# Side-chain chemistry in a minibinder for an activator of Hsp90 ATPase-like protein

How do you cover a greasy surface that has acids scattered through it? Aromatic and aliphatic side chains gain from being shielded from water, while a carboxylate is costly to bury without a partner. That is the problem posed by our target, an activator of Hsp90 ATPase-like protein from Bacteroidota. Every structure and binding effect here comes from a prediction model, with no laboratory measurement behind it.

Here is the target: MKKLEFKINIAANPQKVWDTMLNLETYQEWVGVSWPGSTYKGEWKQGQELRFVSTEGGGTLAKVEELQPQAYIFAKHIAVINNDGTEDRSSEIAQGWIGTTEAYTFTESNGGTELKVELHTSPEWESMFNEGWPDALAKLKEICERP

And here is the starting minibinder, 66 residues long: SNGFEDPILLTLSIKEAKKRLGRDLSDDELAFTYDVLMDELRANPALRNDAEGLAQVVAAKVKARQ

Structure prediction before any mutation:
């Protein structure tokens, strides 16, 4: 696996950044810049499972391994979600996804927030993330900084 | 995050491109494969429901670039 890291400074406090990042409507807005139709099902709660899916297809199932409100989220992918909504844990494709992780760290700095995204993922997907994450994070910043 | 929304589509396209080239893909070829995949999906979103057909189209374009 390969570690990828993306950082952005946002002129809003950690509560605002947290709320904007996770609220379903603003989530769809900032993620959708890079990955149109993205949504999720479930609750952002430690020990719970989230379904990160497209409105037109499948996605991934992730377990929230750790969640510290307004500070930290660590999630681990545990299945691929097929276009029909069923879970796949056994295929070669699913085995490549299972155990990949995403982590979000919210650090208060000078009245704003530094948001760090850390991924442990396959090298084969690096271009997808490098092309998508910077634009998605820039949109999140824009939404957070609206008057 | 839904940055992982299409793992099946990308993995199948890479697998099929490797098959047609008879080797692993370089970093440039992996980036090109993703760009072609996204272009095909933008042009015809319904292709999400035909992952193997989409992989064939993407891999053919990766092979033809060579």
């Amino acid at each position: 696996m390969k570690k990828l890291e993306f950082k952005i400074n946002i002129a809003a406090n950690p509560q605002k950044v947290w709320d904007t990042m996770l609220n379903l409507e603003t989530y769809q807005e900032w993620v959708g810049v890079s990955w149109p139709g993205s949504t999720y099902k479930g609750e952002w709660k430690q020990g719970q499972e989230l379904r990160f899916v497209s409105t037109e297809g499948g996605g991934t199932l992730a377990k929230v391994e750790e969640l510290q409100p307004q500070a930290y989220i660590f999630a681990k992918h545990i299945a691929v979600i097929n276009n029909d909504g069923t879970e796949d844990r056994s295929s070669e494709i699913a085995q490549g996804w299972i155990g990949t992780t995403e982590a979000y760290t919210f650090t208060e700095s000078n009245g704003g927030t530094e948001l760090k995204v850390e991924l442990h993922t396959s090298p084969e997907w690096e271009s997808m993330f490098n092309e998508g994450w910077p634009d998605a994070l820039a949109k999140l910043k824009e939404i957070c900084e609206r008057p | 995050s839904n940055g992982f929304e299409d793992p099946i589509l990308l993995t199948l396209s890479i697998k099929e491109a490797k098959k047609r080239l008879g080797r692993d893909l370089s970093d440039d070829e992996l980036a090109f494969t993703y760009d072609v995949l996204m272009d095909e999906l933008r042009a015809n979103p319904a292709l999400r429901n035909d992952a193997e057909g989409l992989a064939q189209v993407v891999a053919a374009k990766v092979k033809a670039r060579q």

At the outset, the binder's first helix lays Phe4, Pro7 and Ile8 across a patch formed by target Val80, Ile93 and Trp97. Further along, binder Lys15 and Lys18 form salt bridges with target Glu92 and Glu124. We make each mutant from the running best and compare it with that design.

## p.Asn2Glu + p.Tyr34Ile

In the prediction, p.Asn2Glu + p.Tyr34Ile appears to impair binding to the target. Binder Asn2, in the opening loop, grazes target Tyr27, Val31 and Trp35, while Tyr34, on the second helix, rests against target Met128 and Glu131. The mutant cannot be placed reliably. Adding charge near hydrophobic residues or removing the aromatic ring could be responsible. We keep the starting design.

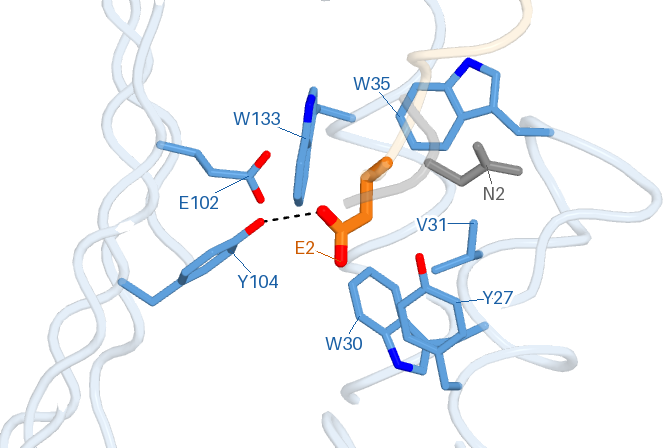
Here is p.Asn2Glu, with the old side chain gray, the new one orange, and target residues including Tyr27, Val31 and Trp35 blue. Dashes in these pictures mark polar contacts in a single prediction; the text follows the consensus of the predictions, so the two can differ.

## p.Asn49Gln

What p.Asn49Gln does, basically, is leave predicted binding as it was. Asn49, on the binder's third helix, skims target Glu56 and Asn83. The longer glutamine hydrogen-bonds to the Glu56 backbone, but a bond at the rim may only replace one with water. We leave this edit behind.

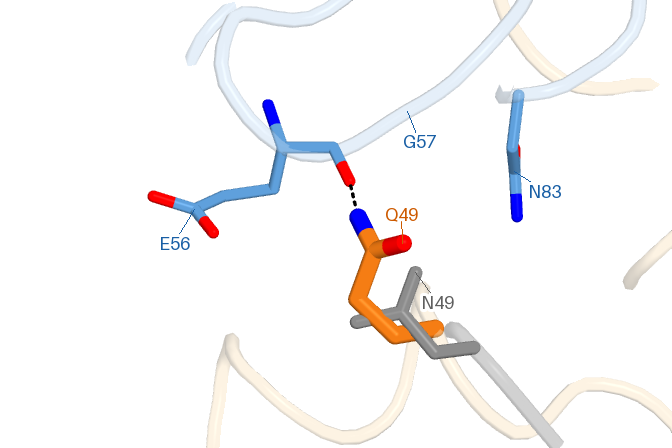
We see p.Asn49Gln with target Glu56, Gly57 and Asn83.

## p.Asn2Leu

With p.Asn2Leu in place, the binder is expected to bind the target as before. Leucine exchanges the loop asparagine's glancing contacts for packing against target Phe52 and Tyr104. Meanwhile, binder Ser1 loses its backbone hydrogen bond to target Glu102. Gain and loss may cancel, and the running best stands.

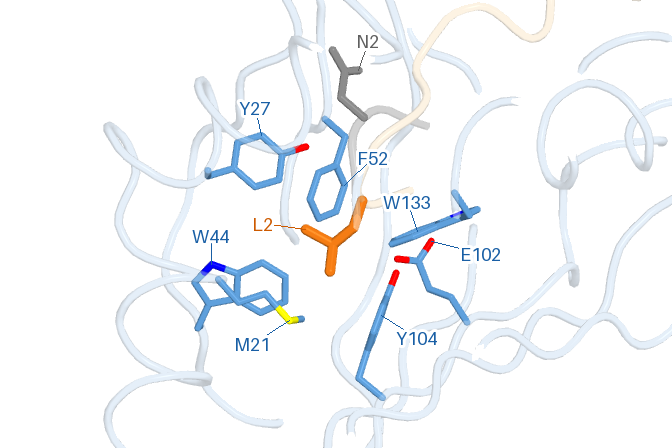
The old binder is laid onto the new pose for p.Asn2Leu, near target Phe52, Glu102 and Tyr104.

## p.Asn2Gln + p.Lys18Tyr

For the p.Asn2Gln + p.Lys18Tyr mutant, predicted affinity relative to the running best falls. Glutamine lengthens a lightly engaged loop residue, and tyrosine removes the first-helix charge that pairs with target Glu124. That salt bridge is a plausible culprit, but with paired edits and no trustworthy pose, we cannot assign blame. Neither edit is kept.

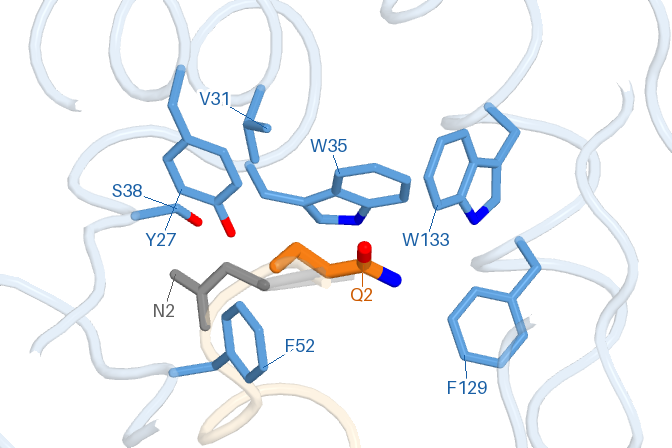
This view shows p.Asn2Gln among target Tyr27, Val31, Trp35 and Phe52.

## p.Ile8Phe + p.Tyr34Gln

For p.Ile8Phe + p.Tyr34Gln, the computed call is weaker binding than the running best. Binder Ile8 nestles against target Val80 and Ile93, where a phenyl ring may be too bulky. Glutamine at binder position 34 would offer target Met128 less nonpolar surface than tyrosine does. The mutant's placement is uncertain, so both explanations remain guesses, and we drop the pair.

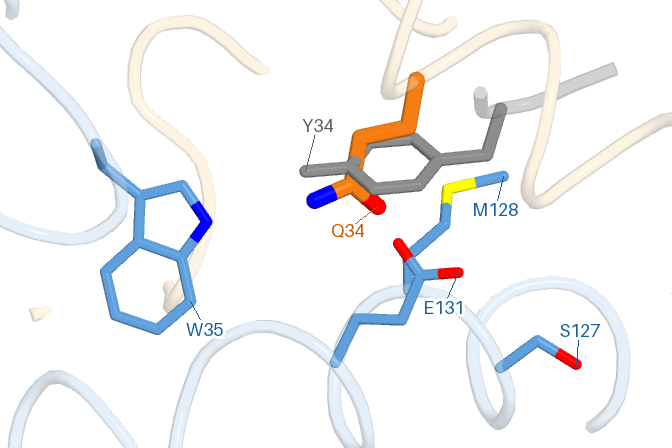
Here p.Tyr34Gln is drawn with target Trp35, Ser127, Met128 and Glu131.

## p.Asp35Lys

With p.Asp35Lys, we get no predicted change from the running best. Asp35, on the binder's second helix, sits close to the like charge of target Glu131. Lysine removes that repulsion without finding a lasting partner, and binder Asn2 picks up contact with target Phe52. Perhaps water already screens the acids. Asp35 stays.

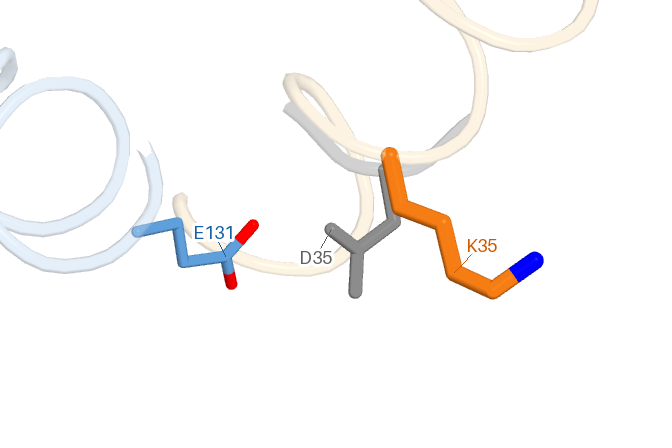
We see p.Asp35Lys alongside target Glu131.

## p.Gly3Met + p.Phe4Met

As modelled, p.Gly3Met + p.Phe4Met appears to have no effect on binding. In the binder's loop, Met3 leans on target Trp35 and Phe129, which glycine only brushes. On the first helix, Met4 keeps phenylalanine's contact with target Trp97 and adds Gly59 and Val80.

The pose shifts: binder Tyr34 gains a hydrogen bond to target Glu131, while binder Leu12 leaves target Ile93. This looks like an even trade, and we stay with the starting design.

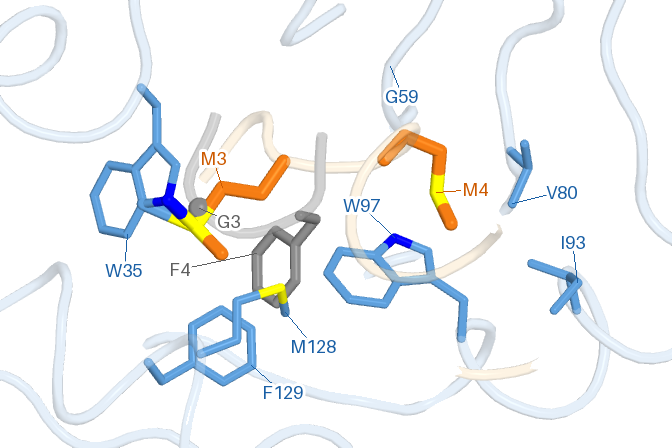
The old binder is laid onto the new pose for p.Gly3Met + p.Phe4Met, with target Trp35, Val80, Trp97 and Phe129.

## p.Glu5Asp

What p.Glu5Asp does is leave computed binding about where it was. Glu5, on the binder's first helix, lightly meets target Pro36, Ser38, Ser54, Gly58 and Gly59. The shorter aspartate still grazes Ser54 and the glycines. With the charge preserved and the contacts faint, there is probably little to lose. We keep glutamate.

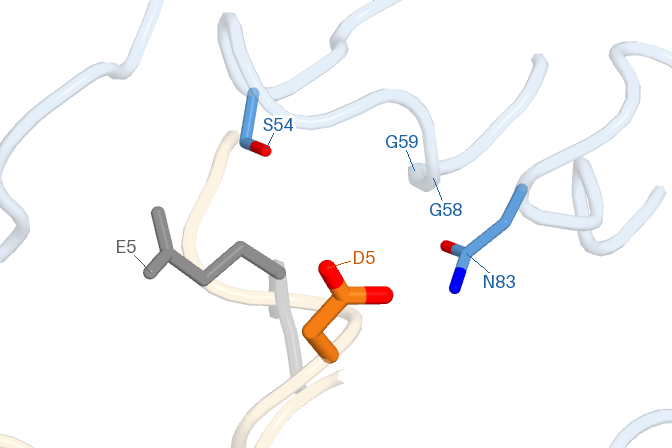
For p.Glu5Asp, the old binder is overlaid on the new pose beside target Ser54, Gly58, Gly59 and Asn83.

## p.Pro45Ala

Once p.Pro45Ala is made, the binder is predicted to hold the target as before. Pro45, on the binder's third helix, just reaches target Glu56, and alanine has no persistent contact. The position seems peripheral, and the running best is unchanged.

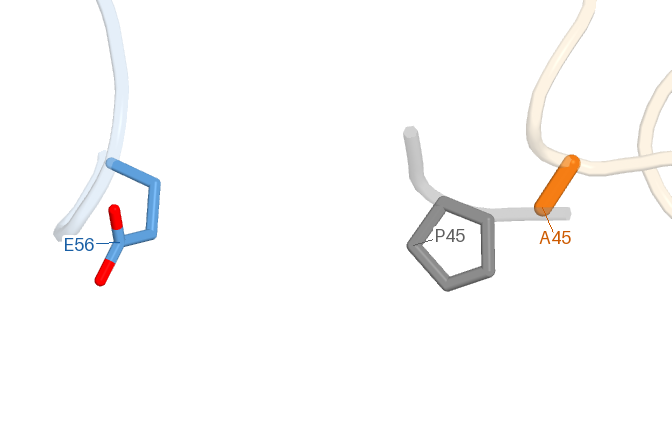
This close-up shows p.Pro45Ala and target Glu56.

## p.Pro7Asp

For the p.Pro7Asp mutant, predicted affinity falls far below the running best. This proline, on the binder's first helix, presses its nonpolar ring against target Val80 and Trp97. With aspartate, no dependable pose emerges. The likely cost is stripping water from a carboxylate in a hydrophobic patch, so proline stays.

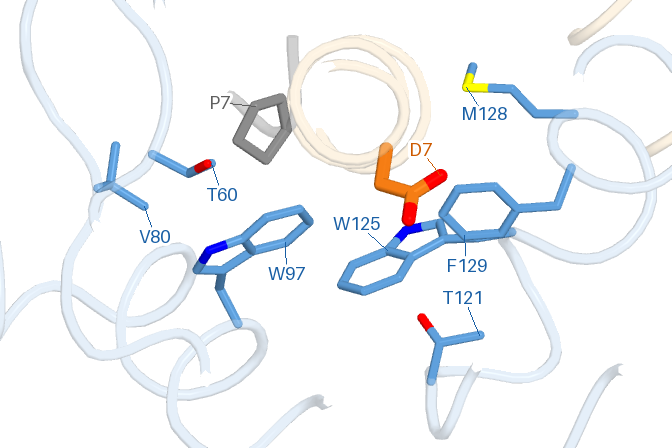
Here is p.Pro7Asp amid target Val80, Trp97, Trp125, Met128 and Phe129.

## p.Gly3Arg + p.Phe4Met

For p.Gly3Arg + p.Phe4Met, the computed call is greatly improved binding relative to the running best. Where glycine offers almost nothing, binder Arg3 stretches along target Val31 and Trp35, hydrogen-bonds to Tyr27 and forms a salt bridge with Glu102. Its backbone bonds to target Ser38. Binder Met4 goes beyond phenylalanine's contact with target Trp97, adding Phe52, Gly59, Thr60 and His77, plus a backbone hydrogen bond to Trp97.

The pose shifts, and binder Asn2 and Glu5 now bond to the backbone of target Gly58. Binder Ser1 lets go of target Glu102, as binder Thr11 does of target Ile93.

Compare p.Gly3Met + p.Phe4Met, which differs only at position 3. With Met4 present, arginine makes the difference, probably because its stalk suits the greasy residues while its tip satisfies the acid. We cannot say what Met4 adds alone. This mutant becomes the running best.

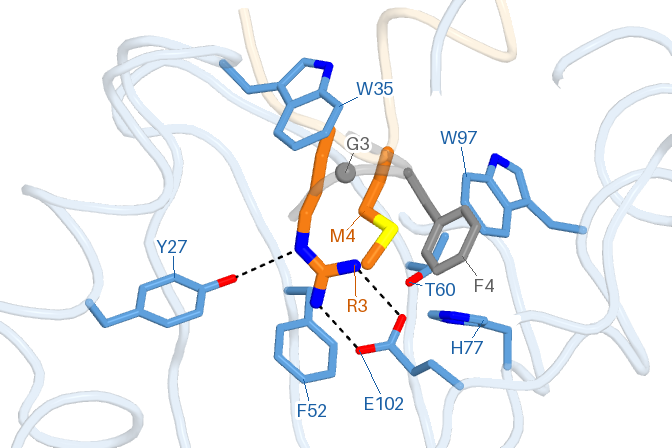
We see p.Gly3Arg + p.Phe4Met with target Tyr27, Trp35, Phe52, His77, Trp97 and Glu102.

## p.Met4Lys + p.Ile14Arg

With p.Met4Lys + p.Ile14Arg, we get a large predicted regression from the running best. Both edits put charge on the binder's first helix, where Met4 occupies the pocket around target Phe52 and Trp97 and Ile14 lies against target Glu124. Burying lysine could be expensive, but the mutant has no convincing pose, and arginine may share the blame. We keep neither.

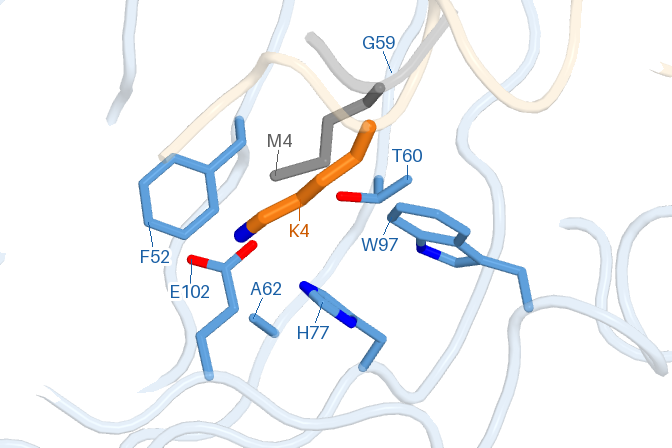
This view shows p.Met4Lys with target Phe52, Thr60, His77 and Trp97.

## p.Leu37Trp

In the prediction, p.Leu37Trp appears to improve binding greatly. Leu37, on the binder's second helix, has no consistent contact with the target, whereas tryptophan reaches target Met128. Binder Leu10 loses touch with target Trp125, evidently an affordable loss. A broad indole ring suits methionine's polarizable sulfur and probably helps shield that side chain from water. Trp37 joins Arg3 and Met4 in the running best.

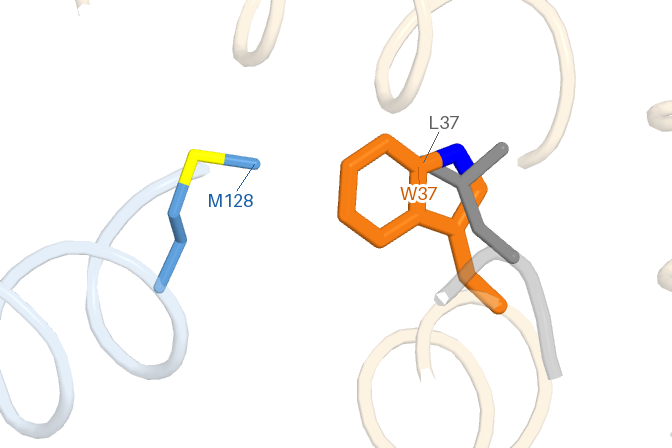
Here p.Leu37Trp is drawn beside target Met128.

## p.Met4Gln + p.Leu10Ser

What p.Met4Gln + p.Leu10Ser does, basically, is sharply reduce predicted binding. Binder Gln4 stays in methionine's pocket and even hydrogen-bonds to target Glu102. Along the same helix, Ser10 gives up leucine's packing against target Met128 and only skims Trp125.

Elsewhere, binder Ser1, Arg3 and Glu5 lose hydrogen bonds to target Pro36, Ser38 and Gly58 respectively, and binder Asp35 approaches the like charge of target Glu131. Both edits sacrifice nonpolar surface, so either could be responsible. The running best stands.

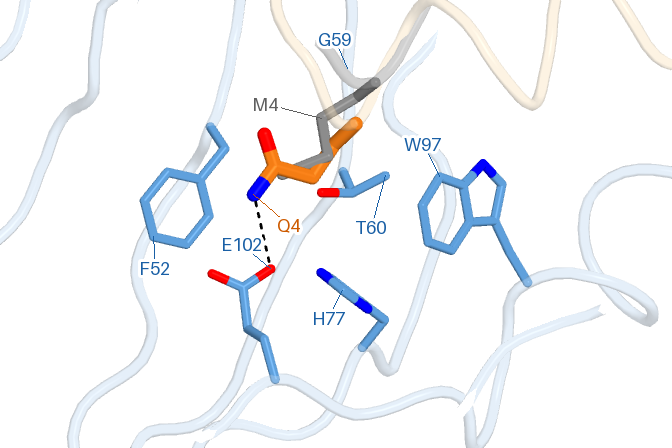
We see p.Met4Gln among target Phe52, His77, Trp97 and Glu102.

## p.Arg3Glu

With p.Arg3Glu in place, the binder is expected to bind the target far more loosely. Glutamate retains the loop arginine's contacts with target Trp35 and Trp133, but loses the bonds to Tyr27 and Ser38, and confronts Glu102 with a like charge. Binder Ser1 and Met4 also lose their hydrogen bonds to target Pro36 and Trp97. This single edit supports the idea that the charge pairing matters, and we keep arginine.

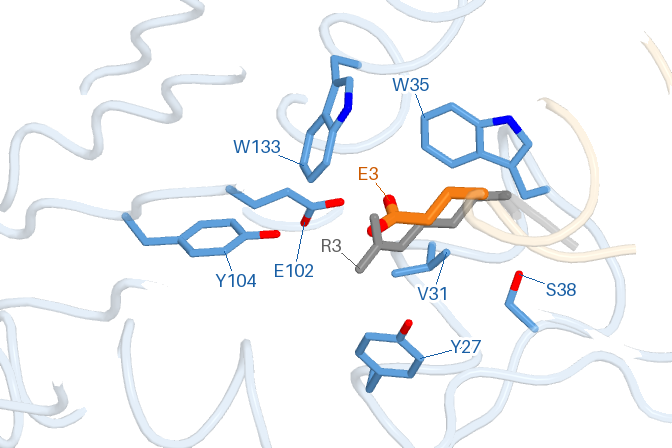
Here is p.Arg3Glu with target Tyr27, Trp35, Glu102 and Trp133.

## p.Val57Ile

For the p.Val57Ile mutant, computed affinity stays level with the running best. The position lies on the binder's fourth helix, where neither valine nor isoleucine steadily engages the target. An extra carbon there presumably has little to act on, so valine stays.

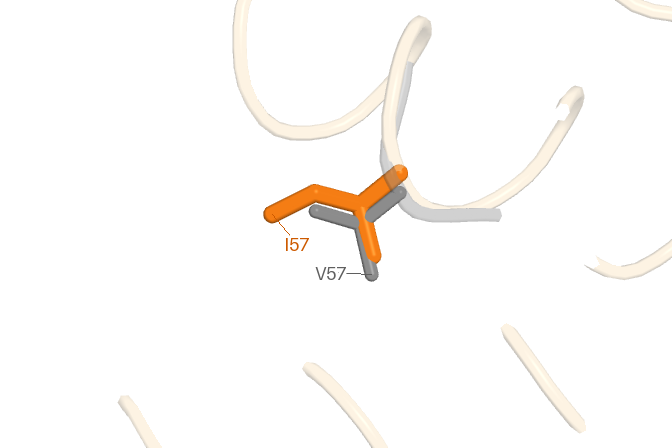
This close-up shows p.Val57Ile, with no target residue near enough to draw.

## The design with p.Gly3Arg + p.Phe4Met + p.Leu37Trp

The best design overall carries these three edits. It is predicted to bind far better than the start, with a confidently modelled interface.

Here is its sequence: SNRMEDPILLTLSIKEAKKRLGRDLSDDELAFTYDVWMDELRANPALRNDAEGLAQVVAAKVKARQ

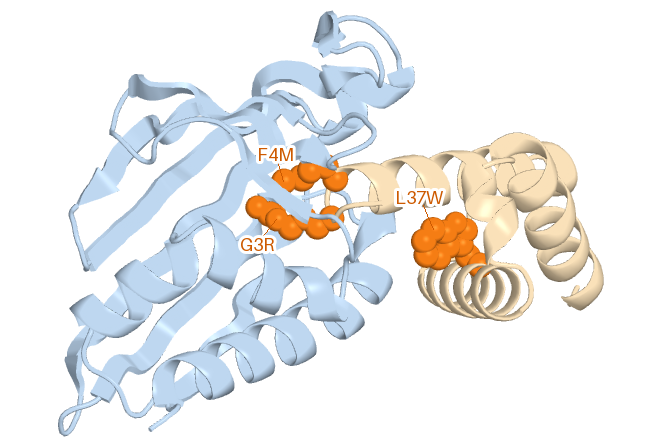
The whole final complex shows the target in pale blue and the binder in pale orange, with the side chains from p.Gly3Arg + p.Phe4Met + p.Leu37Trp as orange spheres.

So what does this target want? The predictions favor a long, positively charged side chain at binder position 3, where arginine crosses target Trp35 to reach Glu102. Next door, they favor a design with flexible, nonpolar methionine in the pocket of target Phe52, His77 and Trp97, although position 4 is never edited alone. At binder position 37, they favor a large aromatic ring against target Met128.

Around these anchors, the favored design keeps binder Pro7 and Ile8 nonpolar against target Trp97, with binder Leu10 and Tyr34 covering target Met128. Binder Lys15 and Lys18 pair with target Glu92 and Glu124. Of these supporting positions, only Pro7 is tested by a single edit.

The predictions argue most clearly against an acid at binder position 3 or 7. More tentatively, they discourage polar replacements at positions 4 and 10, and the loss of Tyr34 or Lys18. Edits at the rim change little. What they favor is keeping the greasy surface covered while giving the acid within it a positive partner.